# Side-chain changes in a minibinder against a glutaredoxin domain

The target is the glutaredoxin domain-containing protein from Macrostomum lignano.

Target sequence: MTYTQGYVEKKIRHRKVVLFEKSSVPSCKQCRVILESYGLNKDRQGVFETVNIEARTDCSQLEDYLLTKTLFDRREVPHLFVDGRHIGGEFEIKRFHESGELKEIFRKSGITGLA

Starting minibinder: DPEIERALPRHEAFKRRFRRPSEEYYALYFRLEALSREYYAARGLPAEGQPLYIPPEDRAEFRRLARIEGAFDRYQRRTAARLRRLRAQ

In silico complex, binder last:
Amino acid sequence: MTYTQGYVEKKIRHRKVVLFEKSSVPSCKQCRVILESYGLNKDRQGVFETVNIEARTDCSQLEDYLLTKTLFDRREVPHLFVDGRHIGGEFEIKRFHESGELKEIFRKSGITGLA
Amino acid sequence: DPEIERALPRHEAFKRRFRRPSEEYYALYFRLEALSREYYAARGLPAEGQPLYIPPEDRAEFRRLARIEGAFDRYQRRTAARLRRLRAQ
Repeated sequence: MTYTQGYVEKKIRHRKVVLFEKSSVPSCKQCRVILESYGLNKDRQGVFETVNIEARTDCSQLEDYLLTKTLFDRREVPHLFVDGRHIGGEFEIKRFHESGELKEIFRKSGITGLA
Repeated sequence: DPEIERALPRHEAFKRRFRRPSEEYYALYFRLEALSREYYAARGLPAEGQPLYIPPEDRAEFRRLARIEGAFDRYQRRTAARLRRLRAQ
């Protein structure tokens, strides 16, 4: 098992909601704002974690691993995982937020105290 | 594309078959990772750069689960490569 593989698999198992992101990517900030509107912020460390990959030496390999793991059609961050399952990237986060489906995804995963 | 539409459901079905062994593999792996840190710390060594310490009683099960996960990883990489080619057409 590669270091990158082990790192990703550990992160998606550690918290209920995990967002892989880069600070320099505007869509990642937009998605963080959406998640925060549900009460998912840094004070909810038992539930939510952002994984900033931008400064990592294995950043490119990590994005490649995520693409292979998810069979997704978009390589670039953001990538949202809930309860170890890939929800999608920017488009899916925004669409499910607007439709109310994102709140249901969180609720069905046992996340309480949603805003 | 009918090939993409066929490949994704087949892959999801295949993933479901490997779900339990994969979960067992990562559970064992992360327990052994934590144990390795303790093992090397007791010997005055950092765990970085050291092989994973696997107690004798865990070696057979770890080998078995690692082989299963390796087979799944190879299948997943082949499927991802195929989907990448199909999507580029």

Every structure and binding outcome here is a computed prediction, and none has been measured.

## The Leu71 loop and the target's N-terminus

The first variant combines Y25R in binder helix 1 with R87L in helix 2, and scores far below the starting design. Binder Tyr25 originally rests against target Met1, while Arg87 hydrogen-bonds to the backbone of target Leu71 and Phe72 and lies against target Asp73. A leucine side chain cannot make those bonds. The variant has no reliable bound model, however, and either change could be responsible.

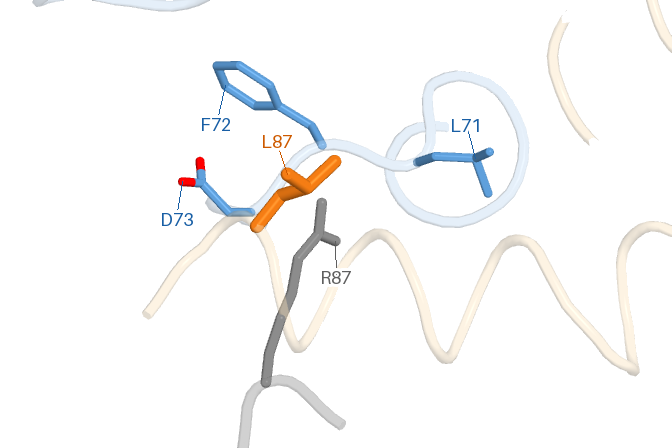
R87L overlaid on the earlier pose near target Leu71, Phe72 and Asp73, with the old side chain gray, the new one orange and target residues blue. Throughout, dashed lines are the polar contacts of just the one model drawn; the text goes by what most predictions agree on, which may be fewer bonds.

Y26F with E33S, both in helix 1, is predicted to be severely damaging. Binder Tyr26 lies across target Met1, Glu9 and Arg13 and hydrogen-bonds to Gln5, while binder Glu33 forms a salt bridge with target Lys10. The pair removes a hydroxyl and a charge together, and the binder can no longer be placed with confidence.

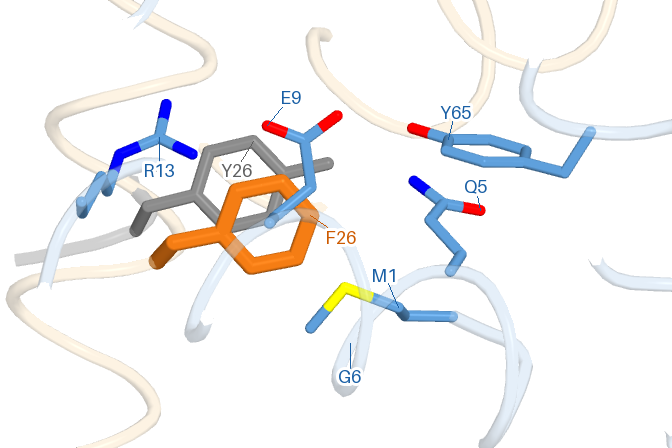
Y26F overlaid on the earlier pose, near target Met1, Gln5, Glu9 and Arg13.

Pairing Y26R with D73N also scores far below the start, which remains the working design. Binder Asp73, in helix 2, only grazes target Gln5. Arginine at 26 replaces a well-packed ring and would bring positive charge close to target Arg13, a plausible problem, though there is no dependable complex to check.

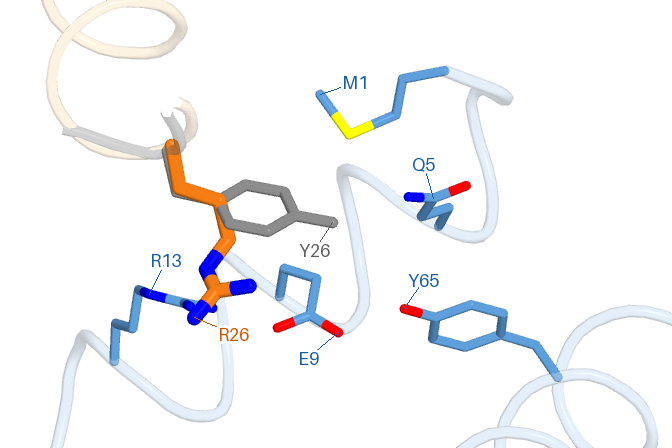
Y26R superposed on the earlier pose beside target Met1, Glu9 and Arg13.

Two methionines, Y26M and L83M, are predicted to be very damaging. Binder Leu83, in helix 2, makes hydrophobic contact with target Leu71. Methionine is also hydrophobic, but it is more flexible and may reproduce neither the leucine's branched shape nor the flat face of Tyr26. No convincing binding mode emerges.

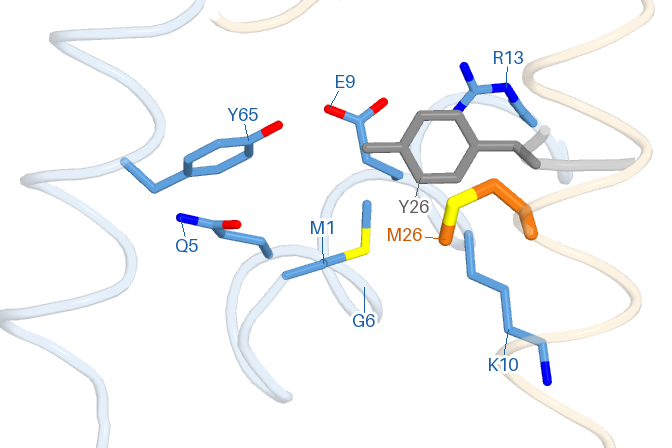
Y26M among target Met1, Gln5, Glu9 and Arg13.

Y26F with E48G lands far below the working design. Binder Glu48 sits in a loop without lasting target contact, yet the variant's placement becomes uncertain. Losing the hydrogen bond to target Gln5 could matter, or glycine could loosen the binder's loop, and this pair cannot separate the two.

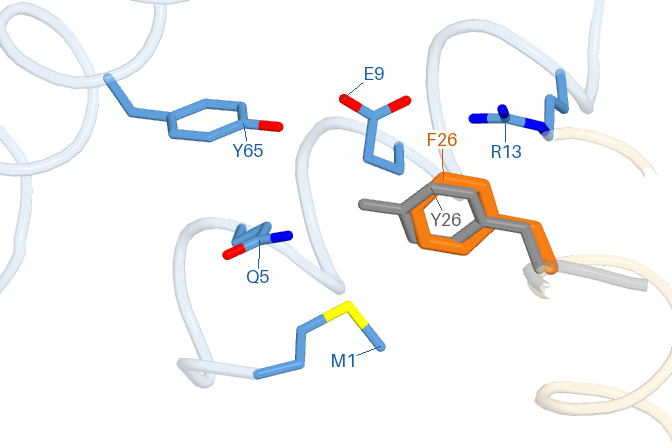
Y26F set on the earlier pose, with target Gln5, Glu9 and Arg13.

The combination of Y25F and F30H is predicted to be strongly damaging. Binder Phe30, in helix 1, leans on target Glu9 and Lys10, whose side chains offer hydrocarbon stems despite their charged tips. The smaller, more polar histidine may cover these poorly, but position 25 also loses its hydroxyl beside target Met1, and the modelled complex is unreliable.

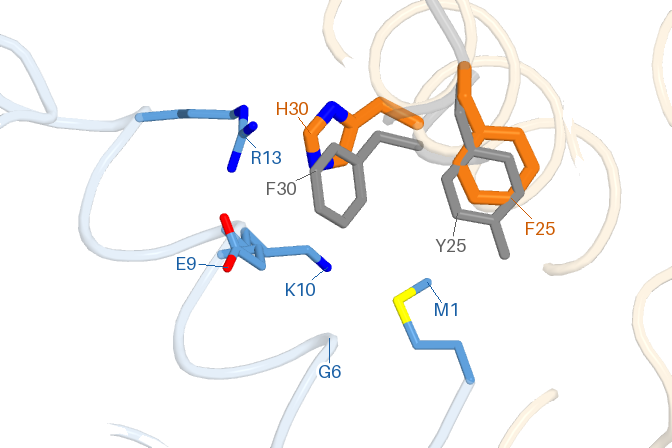
F30H and Y25F overlaid on the earlier pose near target Met1, Glu9 and Lys10.

A80R with R87F, both in helix 2, scores far below the working design. Binder Ala80 fits against target Thr68, where arginine may be too bulky. Phenylalanine at 87 cannot replace the hydrogen bonds to the target's loop backbone. Either could explain why the binder finds no clear position.

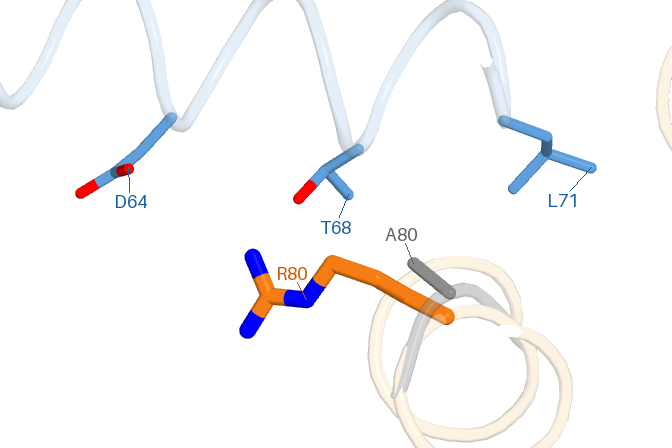
A80R superposed on the earlier pose near target Asp64, Thr68 and Leu71.

## Around target Tyr65 and Thr68, and the binder's framework

F14V with D73F is predicted to be advantageous, and both changes enter the working design. Where binder Asp73 merely brushed target Gln5, Phe73 settles against target Tyr65 and Thr68, and binder Arg77 now meets Thr68 too. In exchange, binder Leu8 leaves target Leu71, Tyr26 loses its bond to target Gln5, and Gln76 eases away from target Lys69.

An aromatic ring suits a surface made of a tyrosine ring and a threonine methyl, so the new packing is the likelier explanation. Still, position 14 in helix 1 may contribute indirectly, although it has no consistent target contact before or after.

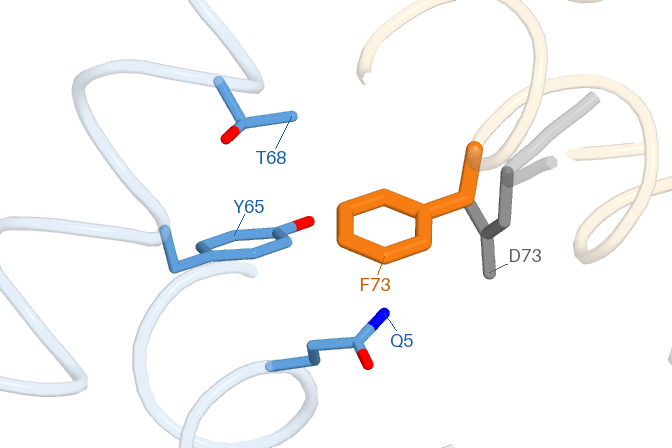
D73F with target Gln5, Tyr65 and Thr68.

On this new background, Y26M with Q76W is predicted to be highly damaging. Methionine again removes the ring that covers target Met1, Glu9 and Arg13. Binder Gln76, in helix 2, now only skims target Thr68, Lys69 and Leu71, but light contact need not mean there is room for tryptophan. The bound arrangement is too uncertain to apportion blame.

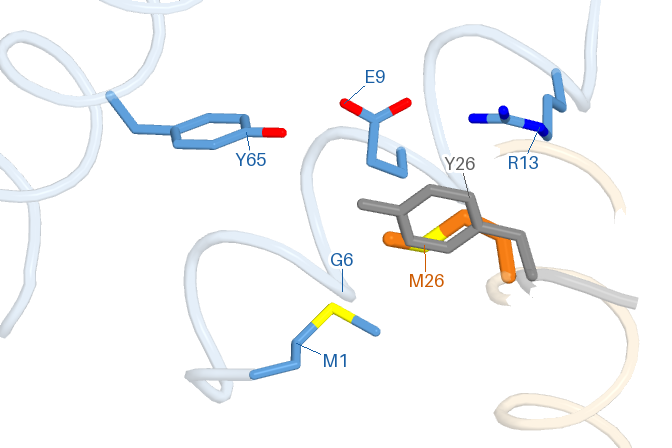
Y26M overlaid on the earlier pose beside target Met1, Glu9 and Arg13.

Y75F alone scores above the working design and is carried forward. Neither tyrosine nor phenylalanine at this helix 2 position steadily touches the target, so contacts do not explain the gain. Removing the hydroxyl may suit the binder's own packing.

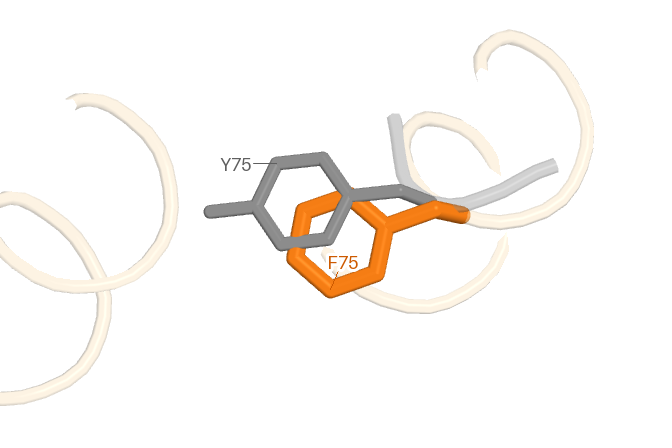
Y75F, with no target residue close enough to draw.

The single change P9A is predicted to be severely damaging. Binder Pro9 lies early in helix 1 and has no regular partner on the target, yet the alanine variant cannot be positioned reliably. Alanine usually suits a helix better than proline, and the contacts offer no explanation.

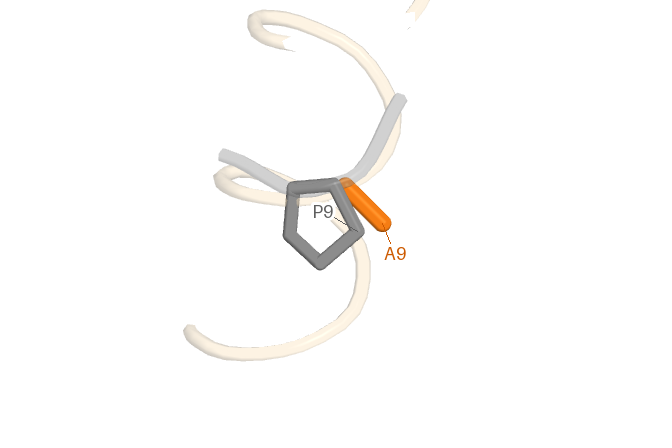
P9A overlaid on the earlier pose, with no target residue in drawing range.

F30D falls far below the working design. It replaces the binder ring lying against target Glu9 and Lys10 with a short carboxylate, and no well-defined complex remains. Aspartate might in principle pair with Lys10, but lost packing and repulsion from Glu9 probably outweigh that. The earlier histidine variant is consistent with a need for nonpolar surface here.

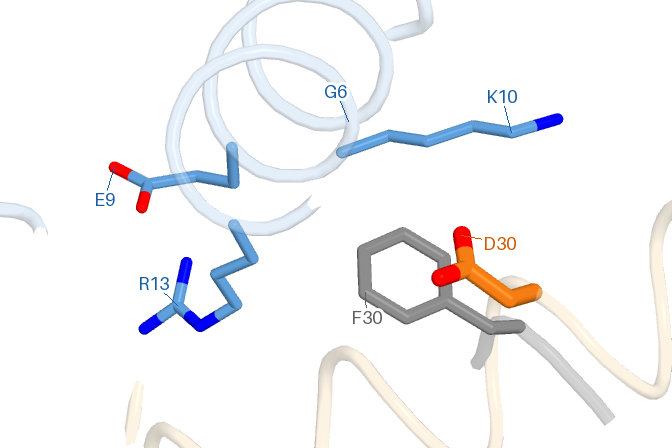
F30D beside target Gly6, Glu9, Lys10 and Arg13.

Q76D with R84Y, both in helix 2, is predicted to be very damaging. Binder Asp76 keeps the same faint contact with target Thr68, Lys69 and Leu71, while Tyr84 loses the marginal contact Arg84 had with target Leu67. Such small shifts do not account for the drop, although a carboxylate near the target's backbone carbonyls could be unfavorable.

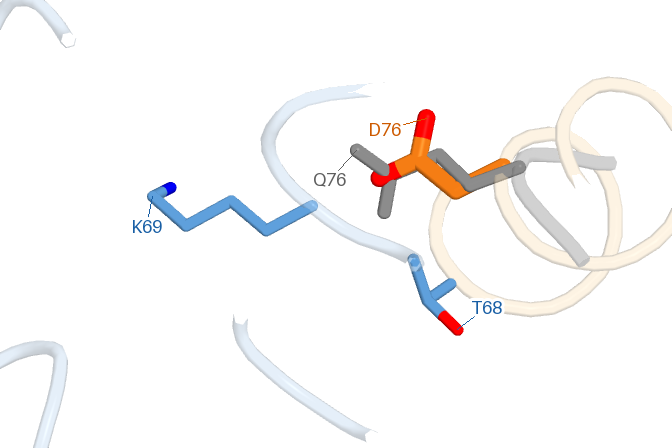
Q76D next to target Thr68 and Lys69.

With F73P, the binder scores far below the working design. The ring against target Tyr65 and Thr68 is gone, along with any trustworthy bound model. Proline also lacks the backbone NH needed within a helix, so a distorted helix 2 may matter as much as the lost packing.

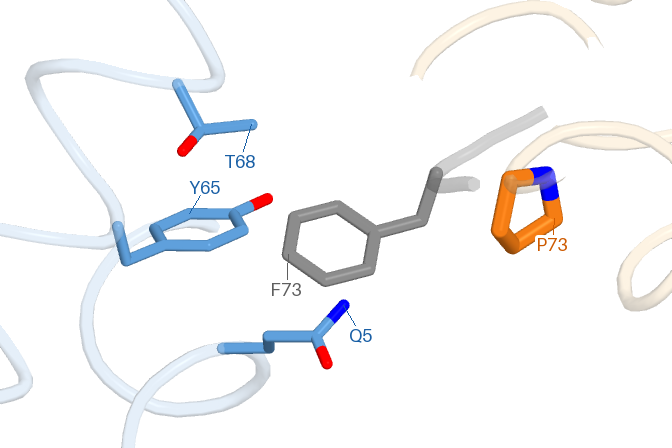
F73P superposed on the earlier pose near target Gln5, Tyr65 and Thr68.

## The target face from Met1 to Arg13

Y25K with Y26F is predicted to be strongly damaging. Binder Lys25 still reaches target Met1, Phe26 still covers target Met1, Glu9 and Arg13, and binder Phe30 even adds target Arg13. The contacts therefore leave the loss unexplained, though a flexible, charged lysine may be a poorer partner for methionine than a ring is.

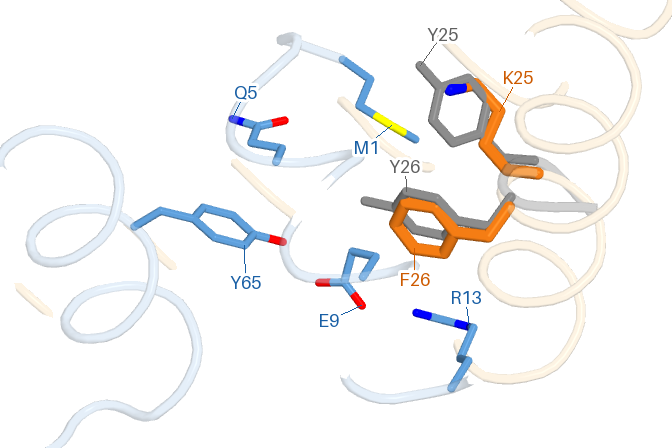
Y26F and Y25K with target Met1, Gln5, Glu9 and Arg13.

E33D is predicted to be tolerated, scoring about level with the working design, which keeps Glu33. The shorter aspartate gives up the salt bridge and hardly reaches target Lys10. Meanwhile, binder Arg37 no longer sits close to that like-charged lysine, and binder Phe30 gains contact with target Arg13. These effects may cancel, or the salt bridge may simply contribute little.

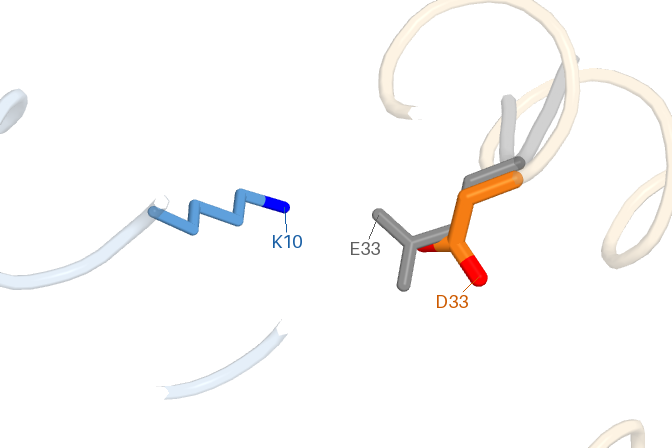
E33D beside target Lys10.

P9A together with Y26F scores above the working design, and both changes are kept. Binder position 9 still makes no steady target contact. Phe26 now lies against target Gln5, Glu9 and Arg13, leaving Met1. Around it, binder Tyr29 gains target Gly6, Phe30 gains target Arg13, and binder Glu69 hydrogen-bonds to target Gln5.

P9A was damaging alone, as was every earlier pair containing Y26F, so the benefit appears to depend on context. A slight reseating of helix 1 is one possibility, but neither change can take the credit by itself.

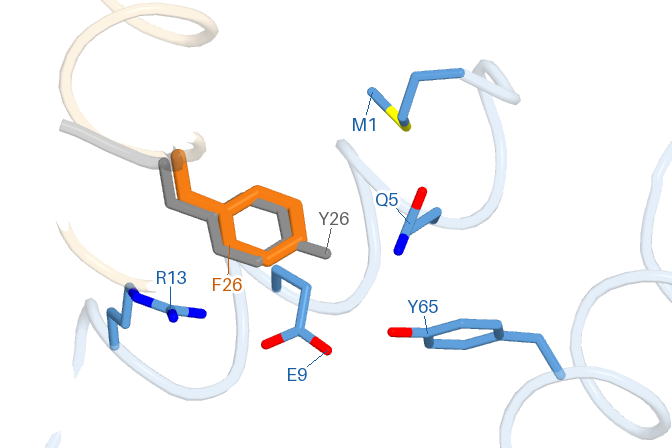
Y26F among target Met1, Gln5, Glu9, Arg13 and Tyr65.

Y29F with E69I is predicted to be highly damaging. In helix 1, binder Phe29 keeps the contact with target Gly6 but loses the one Tyr29 made with Met1. In helix 2, Ile69 cannot replace the hydrogen bond from Glu69 to target Gln5 and makes no lasting contact. Both changes strip polar groups from the interface, and either may be costly.

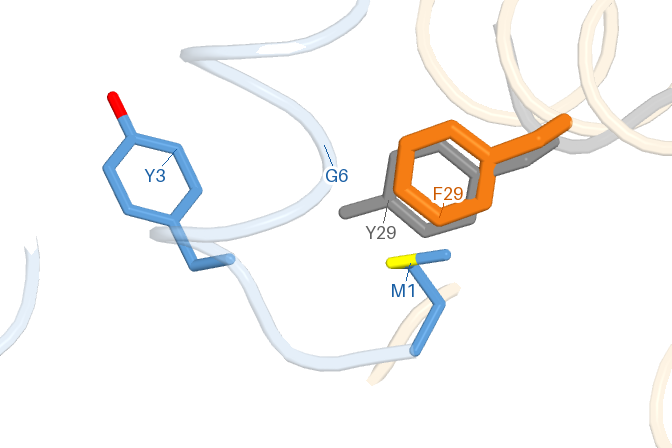
Y29F near target Met1, Tyr3 and Gly6.

## The interface as a whole

The best design overall carries P9A, F14V, Y26F, D73F and Y75F. It scores far above the start, and its interface is predicted with confidence.

Final sequence: DPEIERALARHEAVKRRFRRPSEEYFALYFRLEALSREYYAARGLPAEGQPLYIPPEDRAEFRRLARIEGAFFRFQRRTAARLRRLRAQ

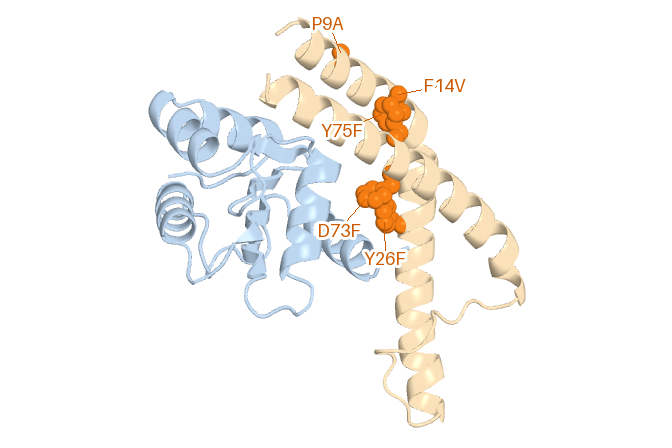
The final complex, with the target pale blue, the binder pale orange and side chains that differ from the start as orange spheres.

Against the target's N-terminal region, the predictions favor a cluster of binder aromatics: Tyr25 and Tyr29 on Met1, Phe26 across Gln5, Glu9 and Arg13, and Phe30 across Glu9, Lys10 and Arg13. The evidence is most direct for Phe30, which was changed alone. Acidic binder residues border this cluster, with Glu23 pairing with target Arg13, Glu69 with Gln5, and Glu33 with Lys10, although aspartate serves about as well at 33.

On the neighboring patch, they favor binder Phe73 against target Tyr65 and Thr68, supported by Arg77. Binder Leu8, His11, Thr79 and Leu83 surround target Leu71 in the final model, while Gln76 and Arg87 supply hydrogen bonds to the target backbone. Away from the target, phenylalanine is preferred to tyrosine at binder position 75.

The predictions argue against aspartate at binder position 30 and proline at 73. More tentatively, since the changes came in pairs, they disfavor nonaromatic residues at 25 and 26, bulk at 80, and replacing Glu69, Gln76 or Arg87. Alanine at 9 and phenylalanine at 26 are favored here only in combination.